This site on a Streptomyces carrier domain-containing protein poses a problem of mixed chemistry. Its helices present greasy methionine, leucine and isoleucine side chains right beside small serines and several acids, so a binder has to cover nonpolar surface while accommodating negative charge.

The target sequence: MEKGRMNACERLVAATLIEIMKAKGEIALQEIDLVEDETLRGKDFALFGLSSLDWMELASRVEKLAGVELDDAVMIDPEIRSIAGWSACLYRAGALS

The starting binder, an 83-residue miniprotein: SMEEFKKKLAKLVRMIEGKAKEEDQAKLLRELAKDANDEMFDMIYDALMGVVIDYKDDEEIAKSAVRLLRELTYLYGEKKARQ

Every structure and outcome here came from comparing computer predictions, with nothing measured.

The starting binder met the target through its third and fourth helices. Binder Y45, L72, T73 and Y76 surrounded the target's M56, while binder R70 reached the target's E63 and D72. Each step made substitutions in the baseline, meaning the best binder up to that point.

## Step 1: Three neighbours on helix 4

R67->Y, L69->E and R70->E were made together, and predicted binding fell steeply. Binder R70 had formed salt bridges with the target's E63 and D72 and a hydrogen bond to its L70 backbone. Binder R67 had rested against target D72, and L69 had grazed target I76.

The variant could not be placed reliably. Trading two positive charges for two negative ones beside an acidic patch plausibly caused repulsion, though no single substitution could be blamed. The baseline stayed.

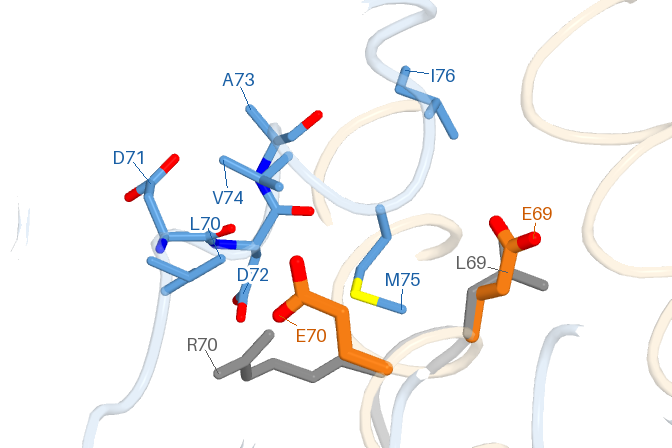
R70->E and L69->E overlaid on the earlier pose near target L70, D72 and I76, with old side chains gray, new ones orange and target residues blue. Here and below, any dashes link polar atoms that lie close in one sampled model; the text counts only contacts that most of the models share.

## Step 2: Removing a hydroxyl

Y45->F likely made a looser binder and was dropped. Like the tyrosine, phenylalanine lay against the target's S52 and M56, and it also reached M75. However, binder R70 and T73 lost touch with target M75, and binder Y76 with target E57. The hydroxyl had no identified hydrogen bond, so it may have mattered for how the helices sat.

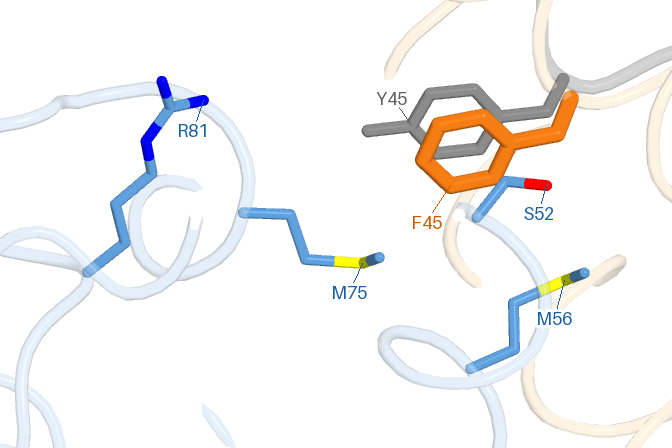
Y45->F beside target S52, M56 and M75.

## Step 3: Redistributing charge

K7->E, R70->K and Y74->R were together predicted to be favorable for binding, and became the baseline. The binder's new K70 kept the bonds to target D72 and the L70 backbone, but paired with E69 instead of E63. Target E63 went to binder R74, where tyrosine had only brushed target S60. Position 7 made no lasting contact either way.

Two positive side chains now shared three acids, a plausible source of the gain, though the substitutions were not separated here.

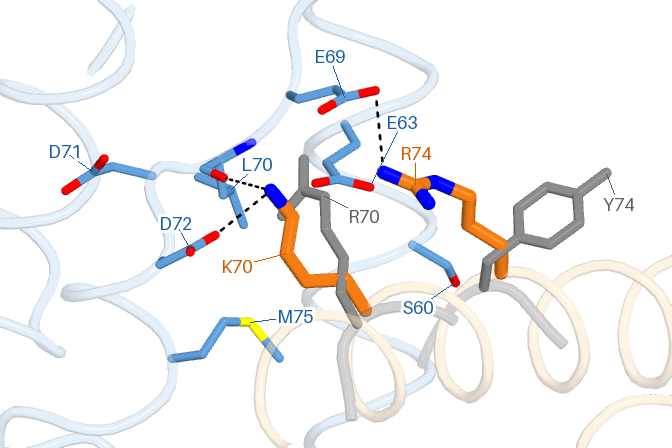
R70->K and Y74->R facing target E63, E69 and D72.

## Step 4: Threonine to valine

With T73->V, the binder was predicted to bind more strongly than the baseline, and replaced it. Valine is shaped like threonine, with a methyl in place of the hydroxyl. It kept the contacts with target M56, A59 and S60 and added M75. A wholly nonpolar side chain probably suited this spot between two methionines.

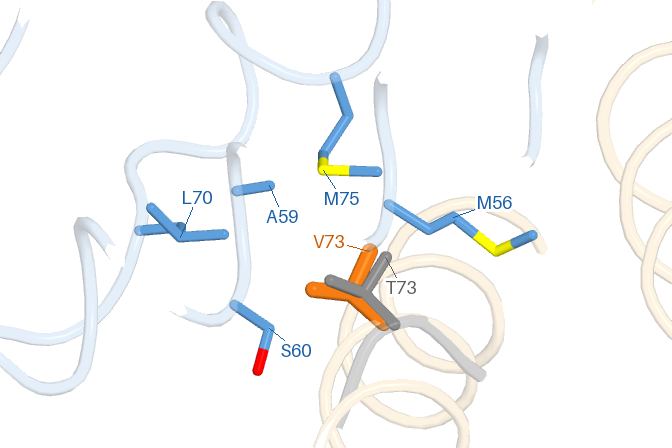
T73->V among target M56, A59, S60 and M75.

## Step 5: Moving the aromatic bulk

Y45->Q with K70->W seemed to diminish predicted affinity greatly, and neither was kept. Glutamine touched only target M56, where the tyrosine had by now covered S52, W55 and M56. Tryptophan lay against target L70, M75 and I80, but gave up lysine's salt bridges and backbone hydrogen bond. The new nonpolar contacts apparently could not repay the combined losses.

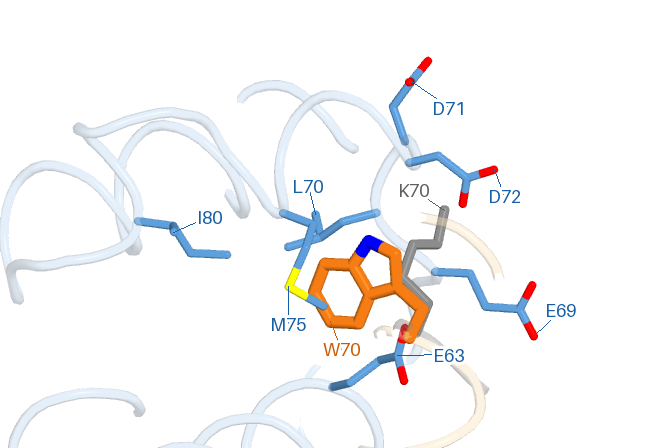
K70->W near target E69, L70, D72, M75 and I80.

## Step 6: Larger rings on helix 3

D38->Y and F41->W brought no real change in predicted binding, so the baseline stayed. Tyrosine leaned on target L53 as aspartate had, and tryptophan skimmed target L53 and M56 as lightly as phenylalanine. The extra bulk found no new partners.

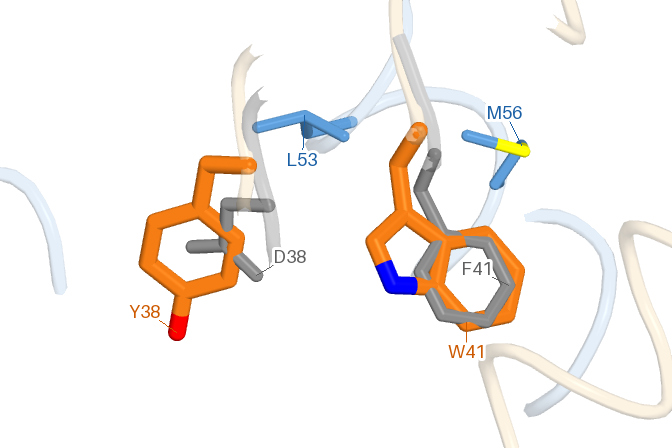
F41->W and D38->Y beside target L53 and M56.

## Step 7: Tyrosine at position 74

R74->Y likely loosened binding and was set aside. In the baseline, arginine bridged to both E63 and E69 on the target, while tyrosine found no stable partner. This reversal isolated one part of step 3, and suggested that replacing the tyrosine had contributed to that gain.

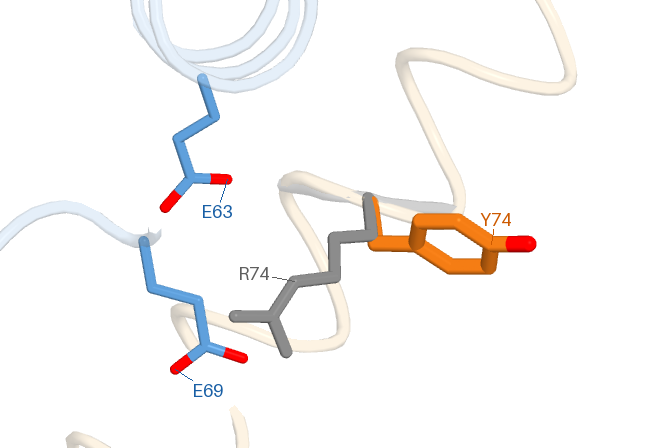
R74->Y near target E63 and E69.

## Step 8: An acid at position 74

R74->E was unfavorable for predicted binding and was not kept. Glutamate gave up both salt bridges and put a negative charge close to the target's E63, where the two acids probably repelled each other.

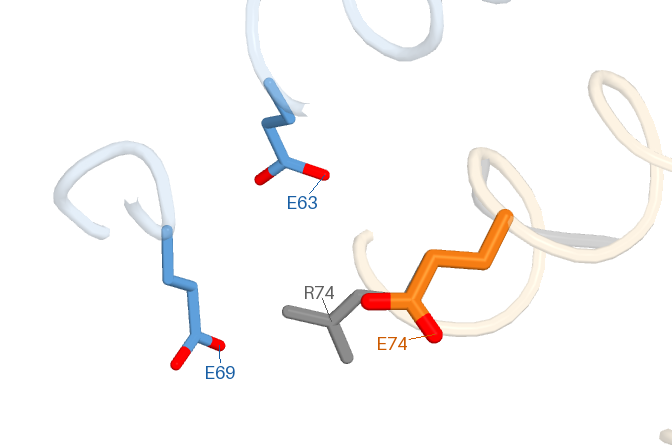
R74->E opposite target E63 and E69.

## Step 9: Three conservative swaps

A binder carrying D38->E, Y45->F and L69->I was predicted to bind more weakly than the baseline, which stood. Positions 38 and 45 kept their partners, but isoleucine lost leucine's faint touch on target M75, and binder R74 let go of target E63. Y45->F had already cost something alone, so it was a reasonable suspect.

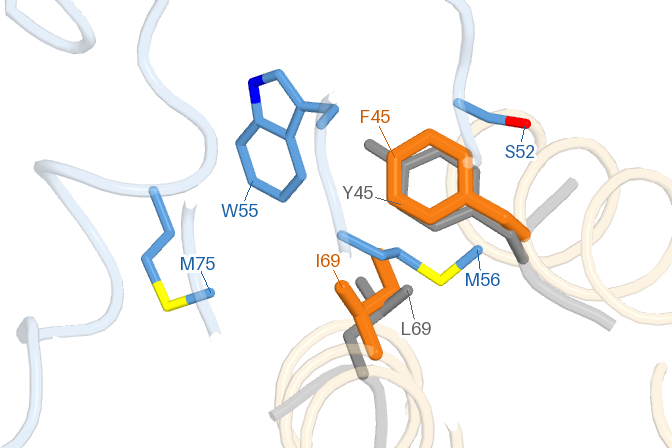
Y45->F and L69->I near target S52, W55, M56 and M75.

## Step 10: Leucine at position 74

R74->L seemed to leave predicted affinity intact, and the baseline kept its arginine. Leucine only grazed target E63, while binder V73 gained a contact with target L70.

Both salt bridges had vanished at no apparent cost, so their loss alone could not explain steps 7 and 8. Perhaps the added packing compensated, or tyrosine and glutamate each brought a penalty of their own.

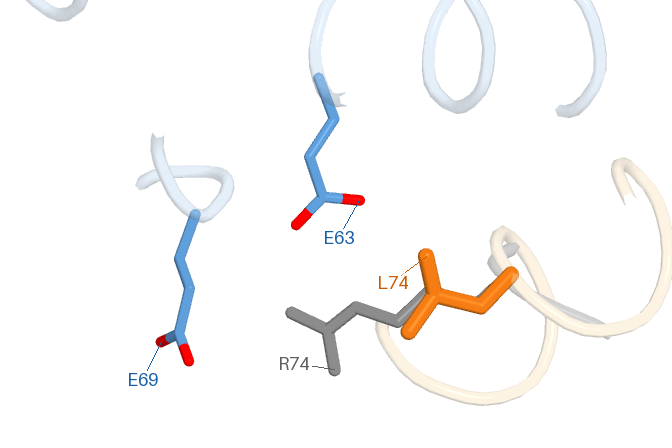
R74->L beside target E63 and E69.

## Step 11: Two reversions and an isoleucine

E7->K, V66->I and K70->R led to a decline in predicted binding and were discarded. Position 7 remained out of contact. Isoleucine touched target D72 and I76 but missed M75, which valine had reached.

Binder R70 bridged to target E63, E69 and D72, yet it too lost M75, and binder R74 lost target E63. The arginines may have competed for that acid, though the three substitutions could not be disentangled.

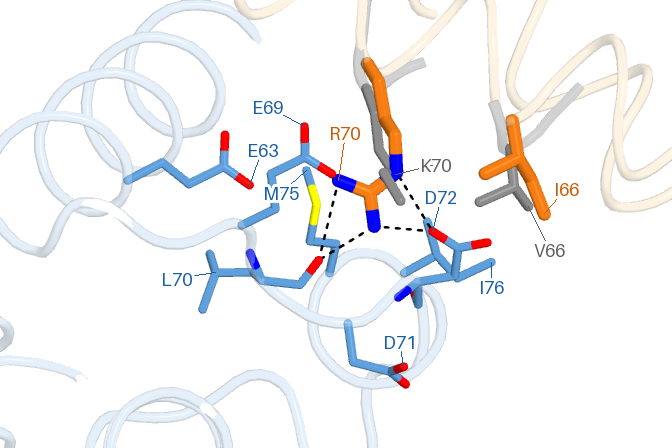
K70->R and V66->I near target E63, E69, D72, M75 and I76.

## Step 12: Leucine and glutamine

Y45->L with V73->Q likely made a looser binder, leaving the baseline in place. Leucine fell short of target W55. Glutamine hydrogen-bonded to target E63 but left S60. Elsewhere, the bonds from binder D42, K70 and R74 to target S52, D72 and E63, respectively, were lost. One new hydrogen bond and some extra packing apparently did not offset this disruption.

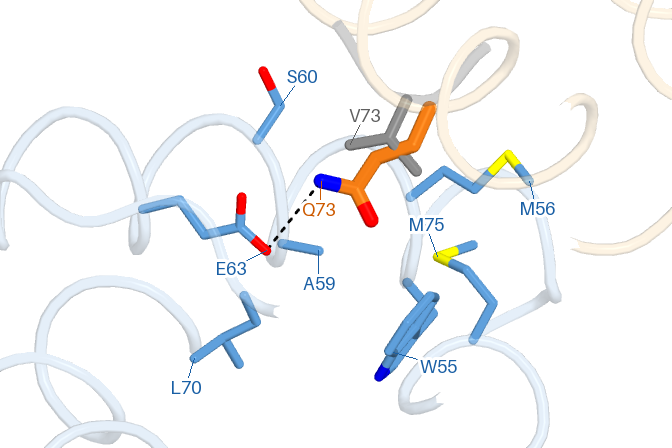
V73->Q among target M56, A59, E63 and M75.

## Step 13: Substitutions across both helices

D38->N, R74->E and Y76->H were predicted to be highly unfavorable and were abandoned. No trustworthy binding arrangement emerged. R74->E had been harmful alone, but less so. The smaller, more polar histidine may have added to the damage, since binder Y76 had spanned target L53, M56 and E57. The change at binder D38, against target L53, could also have contributed.

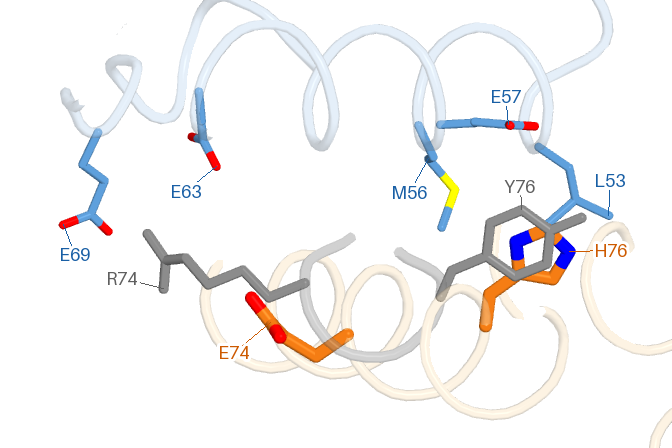
Y76->H and R74->E near target L53, M56, E57, E63 and E69.

## Step 14: Near the end of helix 4

The K80->Y variant was predicted to bind more weakly than the baseline and was dropped. Lysine had hardly reached target E57, whereas tyrosine pressed against it and formed a hydrogen bond. These contacts did not explain the decline, although removing a positive charge near an acidic surface might have mattered.

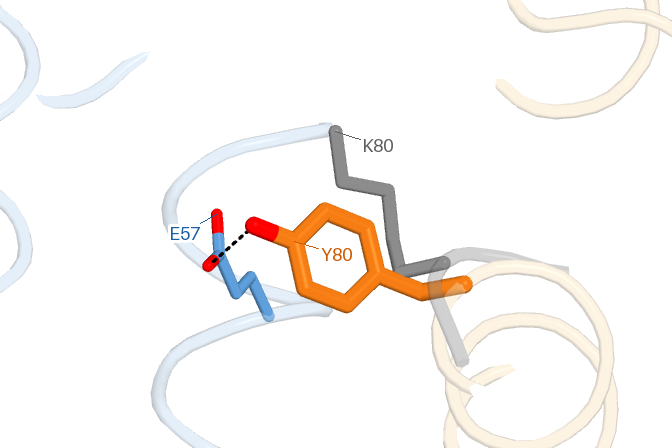
K80->Y next to target E57.

## Step 15: Two hydroxyls and a methionine

F41->Y, V73->T and K80->M together seemed to diminish predicted affinity, so the baseline held. Tyrosine settled against target M56, and methionine brushed target E57 as lysine had. Threonine lost target M75, mirroring step 4 and making it a likely contributor. Binder R74 also lost its bridge to target E63.

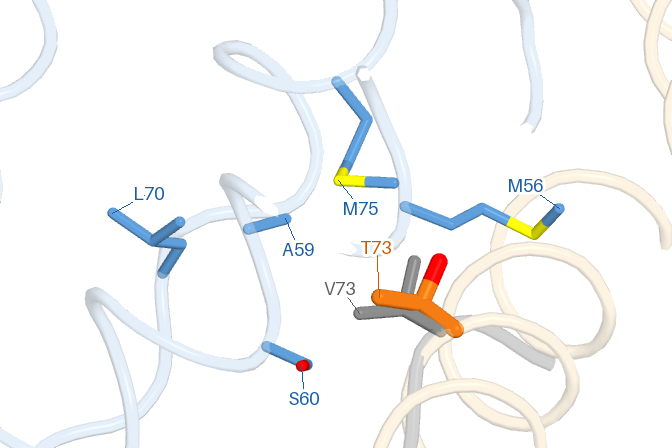
V73->T among target M56, A59, S60 and M75.

## Step 16: Lysine at position 72

The single substitution L72->K brought a severe decline in predicted binding and was rejected. Leucine had sat against the target's M56, and with lysine there was no dependable model of the complex. Burying a charge against methionine would be costly, and could also have unsettled the binder's own packing.

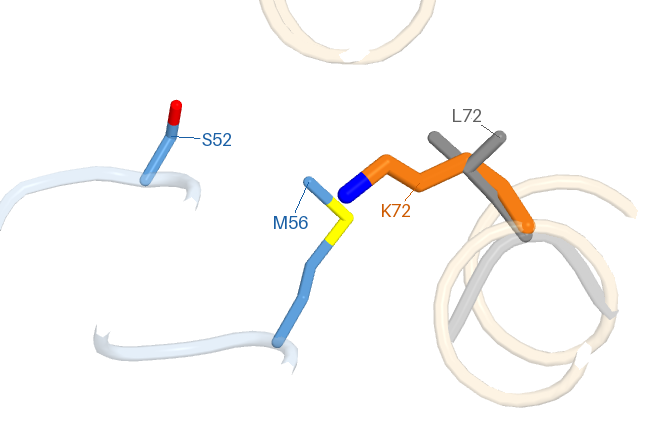
L72->K overlaid on the earlier pose beside target S52 and M56.

## Step 17: A loop residue and position 66

K56->S with V66->I likely made a tighter binder, which became the baseline. The binder's loop position 56 had no persistent target contact before or after. Isoleucine kept all of valine's partners, target D72, M75 and I76, and binder V73 gained target L70.

The extra carbon may have improved the fit. However, V66->I had also been part of the decline in step 11, where it missed target M75, and it was never tested alone.

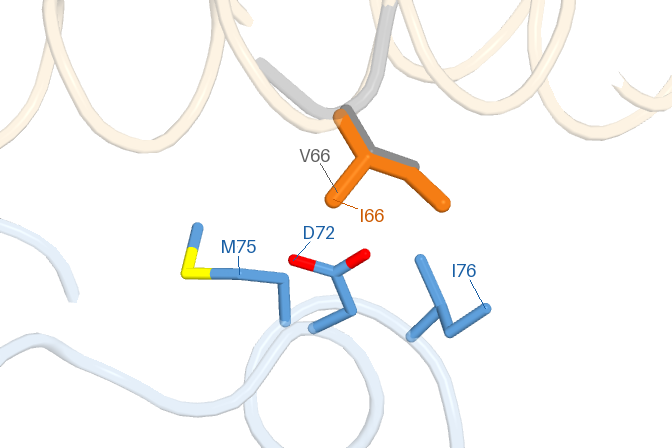
V66->I against target D72, M75 and I76.

## Step 18: Arginine at position 41

F41->R was unfavorable for predicted binding and was not adopted. Arginine skimmed target L53 and M56 just as phenylalanine had, and binder V52 gained target I76. The contacts offered no clear explanation, though a charge may have been ill-suited to those nonpolar neighbours.

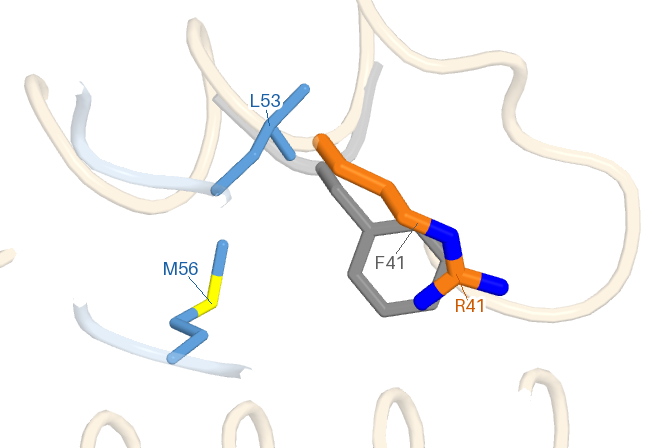
F41->R near target L53 and M56.

## What this target wants

The best design came from step 17 and carried K7->E, K56->S, V66->I, R70->K, T73->V and Y74->R. It had a confidently modelled interface and was predicted to bind far better than the start.

The final sequence: SMEEFKEKLAKLVRMIEGKAKEEDQAKLLRELAKDANDEMFDMIYDALMGVVIDYSDDEEIAKSAIRLLKELVRLYGEKKARQ

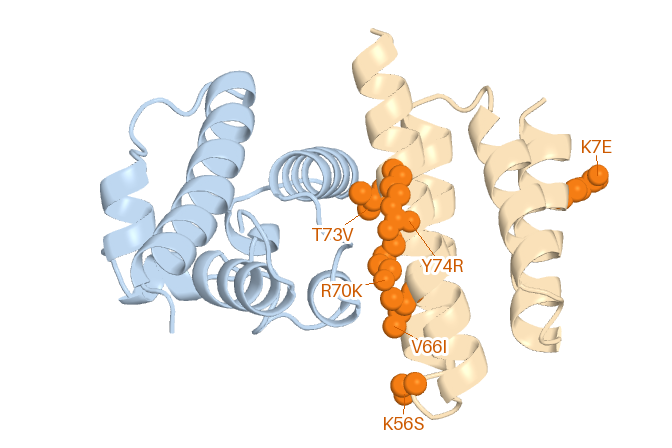
The final complex, with the target pale blue, the binder pale orange and side chains that differ from the start as orange spheres.

The predictions favored nonpolar cover over the target's M56, M75 and I76. On the binder, that meant leucine at 72, valine at 73, and a branched hydrophobic residue at 66, assisted by M49. Tyrosines at 45 and 76 flanked target M56, while binder D38 and D42 met target L53 and S52.

At the acidic edge, they favored lysine at binder position 70, reaching target E69, D72 and the L70 backbone. Position 74 accepted arginine or leucine, but did worse with tyrosine or glutamate.

The predictions argued against acids facing that edge, positive charges at binder positions 41 and 72, polar residues at 73, and replacing binder Y45. Extra bulk at 38 and 41 brought nothing, and a new hydrogen bond was no guarantee of better predicted binding.